Interviewer: What is the target?

Designer: TolA from Serratia, an inner membrane protein that helps maintain the cell envelope. The sequence here may be just one domain of it.

Interviewer: And the site?

Designer: An exposed strand edge and the helices beside it. Structures and outcomes are all computed, not measured: each effect reflects how a structure predictor rates the interface.

Interviewer: The target sequence is: MPLLRNATTALLAALSLTACHSNSPEPKRTGVAITDYYHDVTNAILTETIIKDSYYGQECSMSISLNRQGKVTDINNVKGFTPLCEAGMTAVFSAEIPAPPDEKTYATFKKLVIVFQPQRT

The starting design, a 70-residue minibinder, is: QPDIKSFAIIGEHYMEIDGKSVEATLEFYELKDGNYYQEIKIKSLDGEELSEKIIKKTIRYLFYDDDDDQ

Predicted complex (target, then binder):
Amino acid sequence: MPLLRNATTALLAALSLTACHSNSPEPKRTGVAITDYYHDVTNAILTETIIKDSYYGQECSMSISLNRQGKVTDINNVKGFTPLCEAGMTAVFSAEIPAPPDEKTYATFKKLVIVFQPQRT
Amino acid sequence: QPDIKSFAIIGEHYMEIDGKSVEATLEFYELKDGNYYQEIKIKSLDGEELSEKIIKKTIRYLFYDDDDDQ
């Protein structure tokens, strides 16, 4: 009987922009390789992502594989609102994702689940 | 207005810290205002509660690249 509760959630402070930069919208690197690479992957994919009004409130998830050069080698397990999923797959394959900077980062990012969840204010 | 999540990346990383098998699930969210929100969930693969020491070591392993192995 595996009655455990056992997940311990450690909530890190938001690694968002902290005001260590001027008012210009400029990406800021934290110096933490894994966090900075999350930024790089997110920015690369979102730059290619086109969101239409019908996508708000919808979701698409997919599993992707990256190689050591940052190229997407596979997308599978695609689930969600079909038009958003098609836009998301197009964005993922079109994205210019930089190579992971070291082996630990590659090991973390070689297989990812990506979720598109556009939300309207 | 609360921040609106528009995109998430979820990465799972498995490691051994002080003899414990640990799973860290990292969730990274891009917010509508251009800021980011990061959440990490750390749990034992064998179902036991993790000590604060193990949790801190897991965070250091994941996020530090320098010589901080004490």
């Amino acid at each position: 009987m595996p009655l455990l509760r056992n997940a311990t959630t450690a909530l890190l402070a938001a690694l968002s922009l902290t005001a260590c930069h001027s008012n210009s919208p400029e990406p800021k690197r934290t110096g933490v390789a894994i966090t900075d690479y999350y930024h790089d992957v997110t920015n690369a994919i979102l730059t290619e992502t086109i969101i239409k009004d019908s996508y708000y409130g919808q979701e698409c998830s997919m599993s992707i594989s990256l190689n050591r050069q940052g190229k997407v080698t596979d997308i599978n397990n695609v689930k969600g609102f079909t038009p958003l999923c098609e836009a998301g797959m197009t964005a993922v394959f079109s994205a210019e994702i930089p190579a992971p900077p070291d082996e630990k980062t590659y090991a973390t990012f070689k297989k990812l689940v990506i979720v598109f969840q556009p939300q309207r204010t | 207005q609360p921040d609106i999540k528009s995109f998430a990346i979820i990465g799972e990383h498995y490691m051994e810290i002080d003899g414990k098998s640990v799973e860290a699930t990292l969730e990274f969210y891009e917010l509508k205002d251009g800021n980011y929100y990061q959440e990490i969930k750390i749990k034992s693969l064998d179902g036991e509660e993790l000590s604060e020491k193990i949790i801190k070591k897991t965070i250091r392993y994941l996020f530090y690249d320098d010589d901080d192995d004490q």

How do they meet?

Designer: The binder's first strand pairs with the target's edge, S6, A8 and I10 making backbone hydrogen bonds to target Q117, V115 and V113. Between them, binder F7 and I9 point into a largely hydrophobic surface.

Interviewer: Each mutant is compared with the working design, the best so far. What does I42→Y + Y64→L do?

Designer: Predicted affinity falls. Binder I42, in the third strand, has no steady contact, while loop residue Y64 bonds through its backbone to target K104. The mutant has no reliable pose, so the cause is unclear.

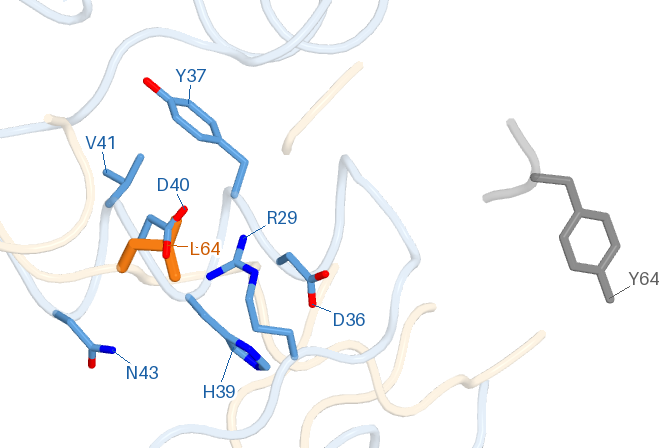
Y64→L overlaid on the earlier pose near target Y37, H39 and D40, with the old side chain gray, the new orange and target residues blue. In every panel, a dashed line is a polar contact in that particular model; some don't hold up in repeat predictions, and the text doesn't count them.

Interviewer: What about F7→Y + F63→I?

Designer: It is predicted to bind worse, and its placement is uncertain. Binder F7 normally rests against target T42, I45, L46, I114 and F116, and helical F63 against target V32. Burying a hydroxyl in that greasy pocket may be costly, though losing the F63 ring could also matter.

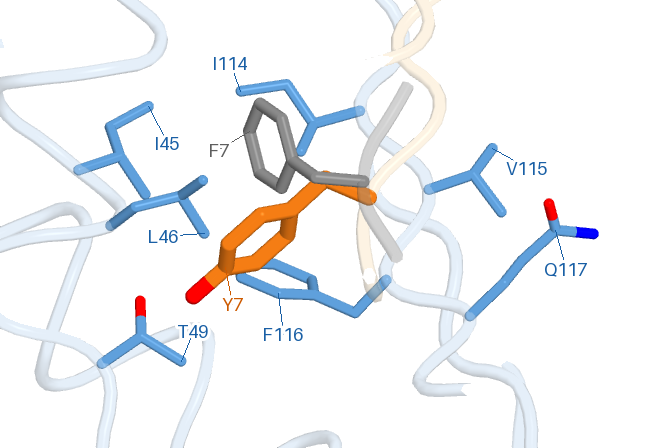
F7→Y overlaid on the earlier pose near target I45, L46 and F116.

Interviewer: And I10→Y + Q38→Y?

Designer: Predicted affinity drops, with no trustworthy pose. Binder I10 lies against target V113, and Q38, in the third strand, only grazes target L11 and T35. Isoleucine's branched side chain favors strands, so replacing it might loosen the pairing.

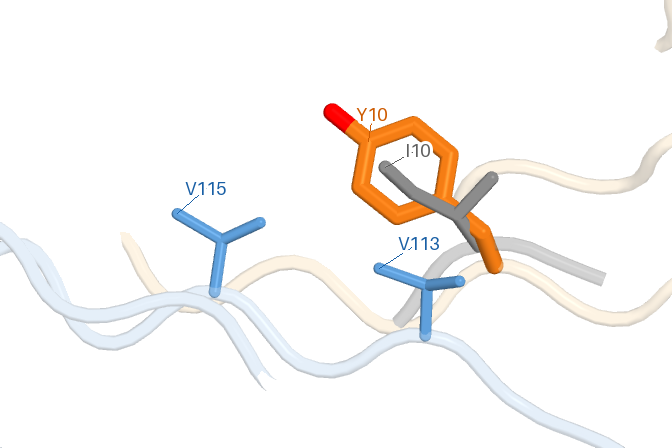
I10→Y near target V113 and V115.

Interviewer: How does D3→S + S6→N fare?

Designer: It is predicted to bind better and becomes the working design. Binder loop position 3 has no steady contact either way, N6 keeps the backbone bond to target Q117, and binder Y64 loses its bond to target K104. These contacts don't explain the gain.

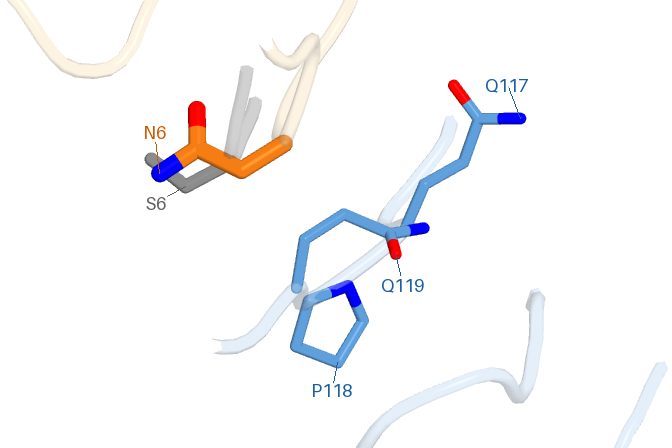
S6→N near target Q117, P118 and Q119.

Interviewer: What happens with I9→Y + E30→N?

Designer: Predicted affinity falls, and the model cannot place the mutant confidently. Binder I9 fits among target Y38, V41, T42 and L112, where tyrosine may be too large. E30, in the binder's second strand, only brushes target Y38 and T42.

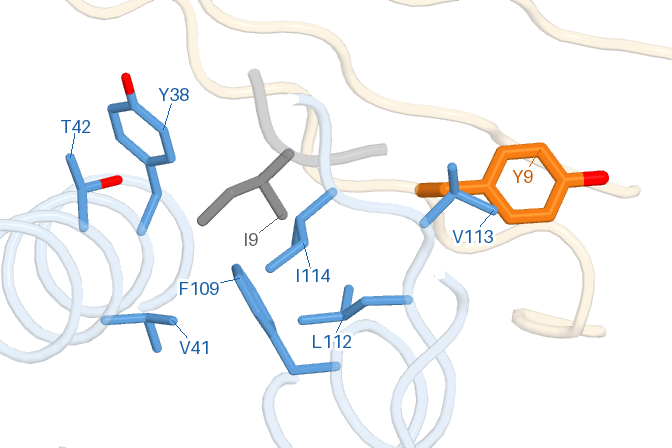
I9→Y overlaid on the earlier pose near target Y38, V41 and L112.

Interviewer: And with I4→H + F7→S?

Designer: The prediction is for worse binding, again without a dependable pose. Binder loop residue I4 leans on target Q119, and F7 fills the hydrophobic pocket. Small, polar serine would presumably leave that pocket mostly empty.

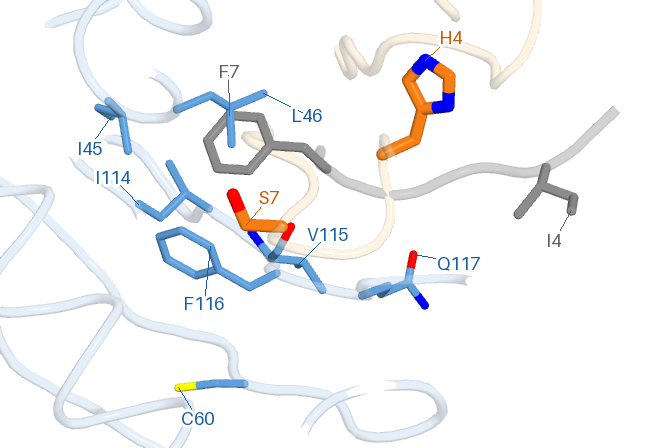
F7→S + I4→H overlaid on the earlier pose near target I45, L46 and F116.

Interviewer: What does N6→S + Q38→F give?

Designer: Lower predicted affinity. The restored serine keeps the backbone bond to target Q117, and binder F38 meets target Y38, where glutamine only skimmed target T9, L12 and T35. An added aromatic contact need not improve a design, though the reversion could be responsible.

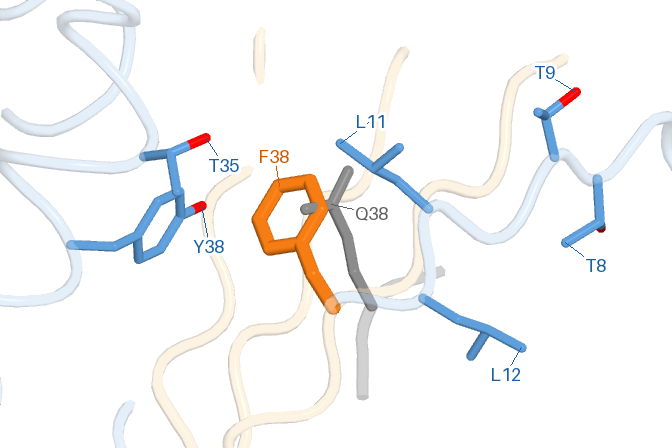
Q38→F near target L12, T35 and Y38.

Interviewer: How about A8→D + L62→Y?

Designer: It is predicted to bind far worse, with no convincing pose. Binder A8 pairs with target V115, and helical L62 touches target I34. Aspartate is a poor strand former and may disrupt the pairing, or tyrosine may crowd the helix contact.

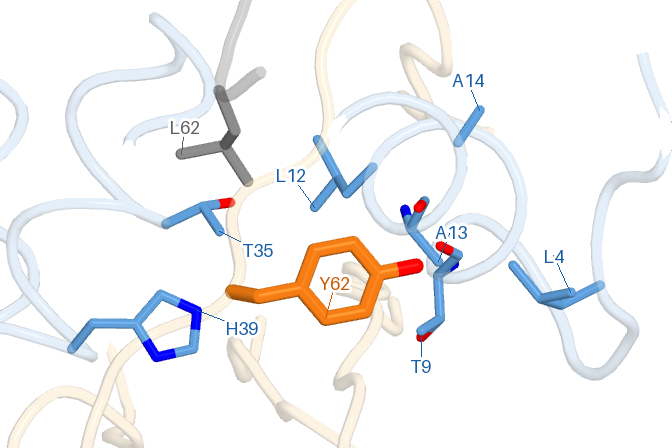
L62→Y overlaid on the earlier pose near target L12, T35 and H39.

Interviewer: And K5→F + S44→A?

Designer: Predicted affinity rises sharply, making this the working design. In the loop before the binder's first strand, K5 hardly reaches target Q117 and Q119. F5 lies against target V115 and Q117, with a backbone bond to Q119. Binder N6 now touches target Q119, L26 reaches target I34, and Y64 regains its bond to target K104, although I10 loses its packing on target V113. Binder position 44 has no steady contact before or after, so the ring covering exposed valine is the likelier cause, but it isn't tested alone.

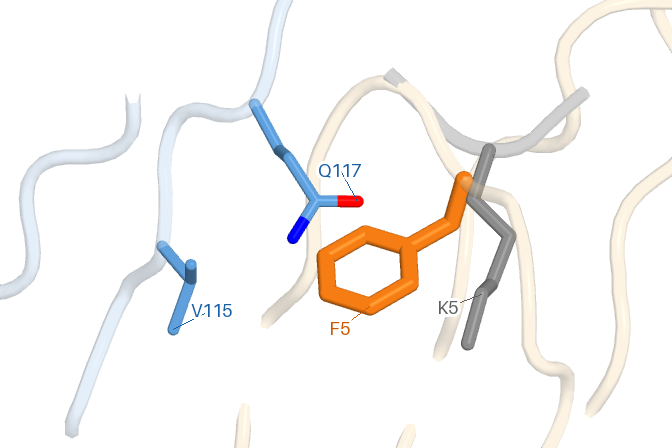
K5→F near target V115 and Q117.

Interviewer: What comes of F7→L + I10→M?

Designer: Predicted binding is worse. Binder L7 keeps target T42, L46 and F116 but misses I45 and I114, suggesting that leucine underfills the pocket. M10 keeps the backbone pairing and adds packing on target V113, but the pose shifts and binder I9 loses target I114.

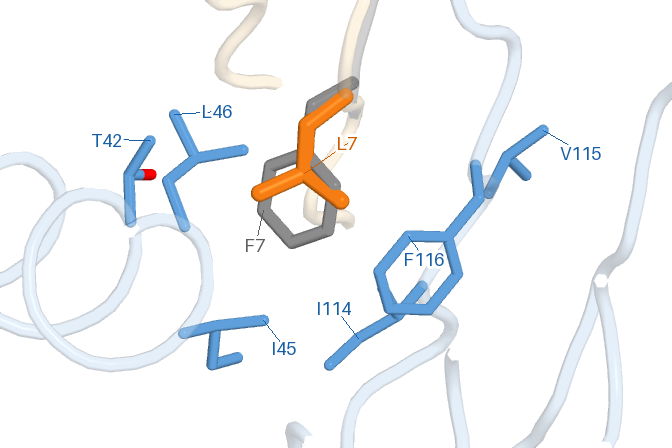
F7→L near target I45, L46, I114 and F116.

Interviewer: What about I4→P + F5→K?

Designer: Predicted affinity falls steeply. Binder P4 still touches target Q119, but K5 keeps only target Q117, giving up V115 and the backbone bond to Q119. With A44 still present, this supports a role for the ring, although proline may also constrain the loop.

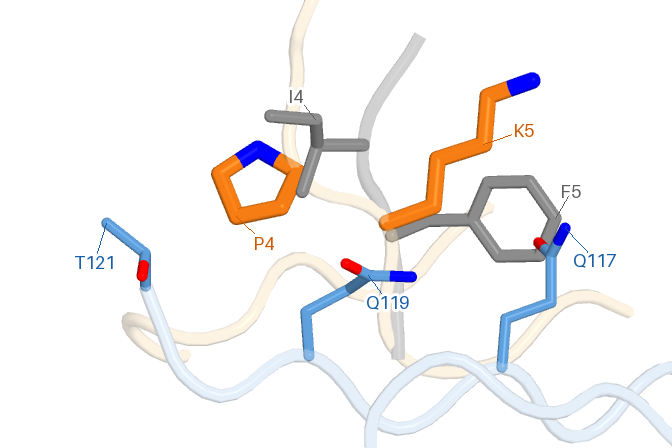
F5→K + I4→P near target Q117, Q119 and T121, with the old binder overlaid on the new pose.

Interviewer: And F7→Y + I10→Y?

Designer: It is predicted to bind much worse. The pose moves, and binder Y7 retains only target L46 and F116, consistent with a pocket that disfavors the hydroxyl. Y10 gains packing on target V113 and V115, and binder E12 gains a backbone bond to target T108, without rescuing the mutant.

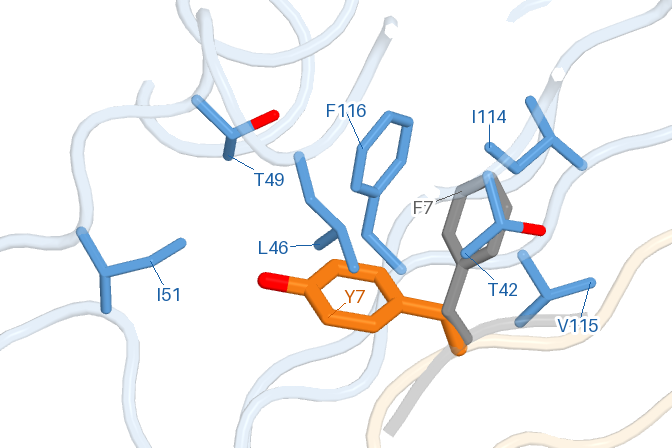
F7→Y near target T42, L46, I114 and F116.

Interviewer: How does F5→E + Q38→Y do?

Designer: Predicted affinity plunges. In a shifted pose, binder E5 leaves target V115 and Q117 for Q119 and T121; a charged side chain is probably poor cover for valine. Binder Y38 merely rests on target T35, to which glutamine hydrogen-bonds in the working design.

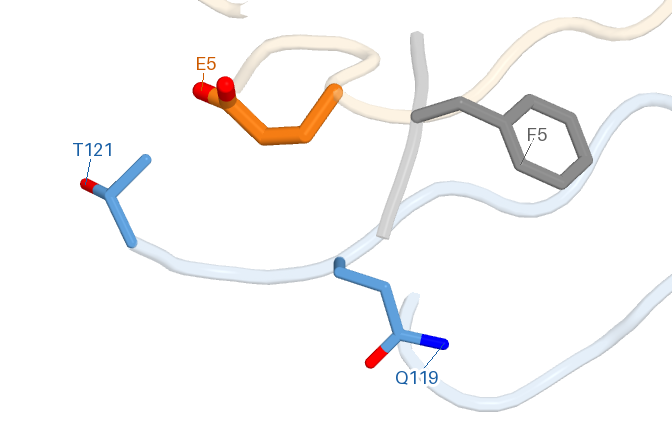
F5→E near target Q119 and T121, with the old binder overlaid on the new pose.

Interviewer: And V22→I + K32→A?

Designer: Predicted affinity holds about level, so the working design stays. Binder position 22, in the second strand, has no steady contact either way. Loop residue A32 still touches target Q119 but lacks lysine's bond to the target R120 backbone, and the pose shifts. That bond seems dispensable.

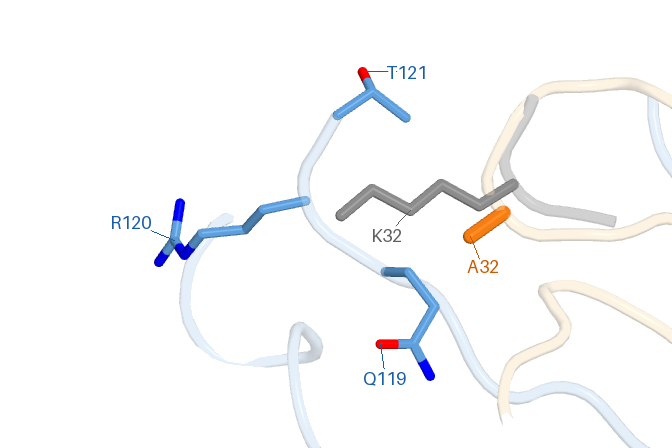
K32→A near target Q119, R120 and T121.

Interviewer: What does Y37→L + Q38→Y do?

Designer: The mutant is predicted to bind far worse, and its pose is unresolved. Binder Y37 scarcely touches target T8, while Q38 bonds to target T35. A ring may be too bulky at position 38, or removing Y37 may unsettle the binder's own sheet.

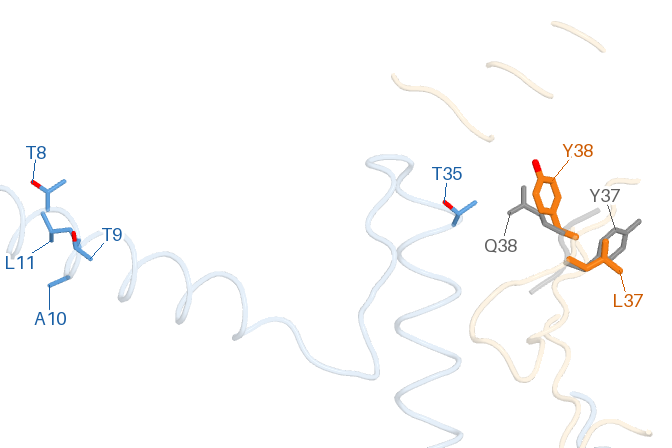
Q38→Y + Y37→L near target T8, L11 and T35.

Interviewer: And F5→M + N6→F?

Designer: There is a large fall in predicted affinity. Binder M5 touches only target Q117, losing V115 and the bond to Q119. F6 keeps the backbone pairing and reaches target L46, but gives up asparagine's packing and hydrogen bond at target Q119. Hydrophobicity alone seems insufficient for this stretch.

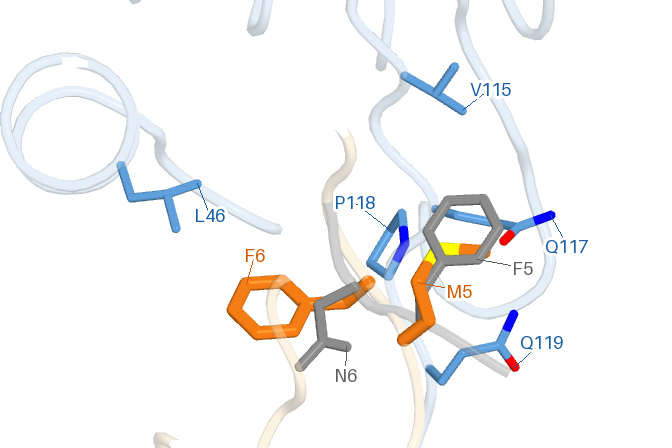
N6→F + F5→M near target L46, V115, Q117 and Q119.

Interviewer: What about I10→L + E12→R?

Designer: Predicted affinity declines. Binder L10 preserves the backbone bond to target V113, and R12, like glutamate, only skirts target A107 and T108. Elsewhere, binder F28 loses target F109 and E30 its bond to target Y38. Leucine's weaker strand preference or a positive charge near target K111 might contribute.

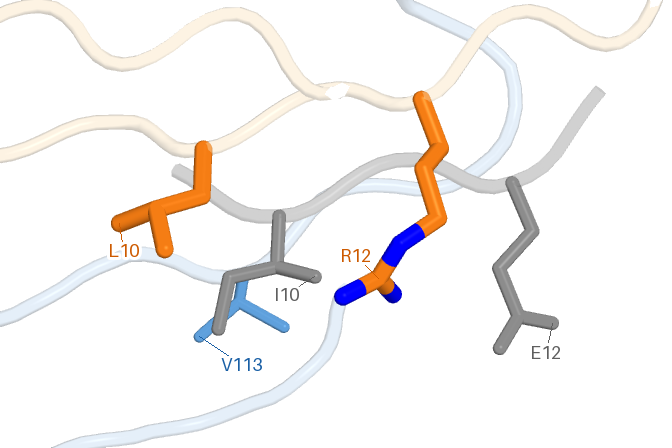
I10→L + E12→R near target V113.

Interviewer: And F5→Y + L26→S?

Designer: It is predicted to bind worse. Binder Y5 keeps phenylalanine's contacts, which points suspicion toward the second strand, where S26 trades leucine's packing on target I34 and T108 for contact and a backbone bond with target Y38. The pose shifts: binder D65 gains a salt bridge to target K104, but F28, E30 and Y36 each lose a contact.

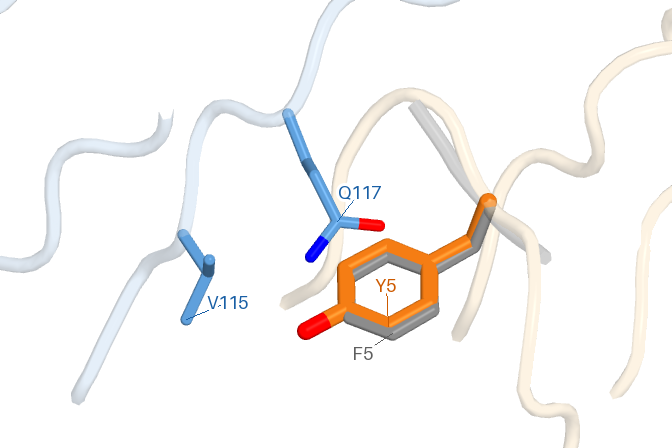
F5→Y near target V115 and Q117, with the old binder overlaid on the new pose.

Interviewer: Which design is best overall?

Designer: The one carrying D3→S + K5→F + S6→N + S44→A. It is predicted to bind far better than the start, with a confidently modelled interface.

Its sequence is: QPSIFNFAIIGEHYMEIDGKSVEATLEFYELKDGNYYQEIKIKALDGEELSEKIIKKTIRYLFYDDDDDQ

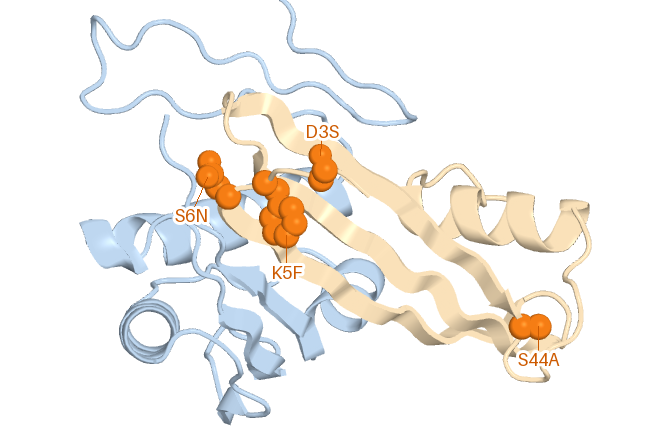
The final complex, with the target pale blue, the binder pale orange and side chains that differ from the start as orange spheres.

Interviewer: So what does this target want from a binder?

Designer: The mutations come in pairs, so single-position preferences are inferences. The predictions favor a strand whose positions 6, 8 and 10 pair with target Q117, V115 and V113, using asparagine, alanine and isoleucine. They favor phenylalanine at binder position 7 for the pocket around target I45, L46, I114 and F116, compact isoleucine at 9 beside target V41 and L112, and an aromatic ring at 5 over target V115 and Q117.

Around that core, they favor keeping binder L26, F28 and L62 against target I34, and polar Q38 bonded to target T35. They argue against smaller or hydroxyl-bearing side chains at binder position 7, charge at 5 or 8, and rings at 9, 10 or 38, even where a ring adds contacts.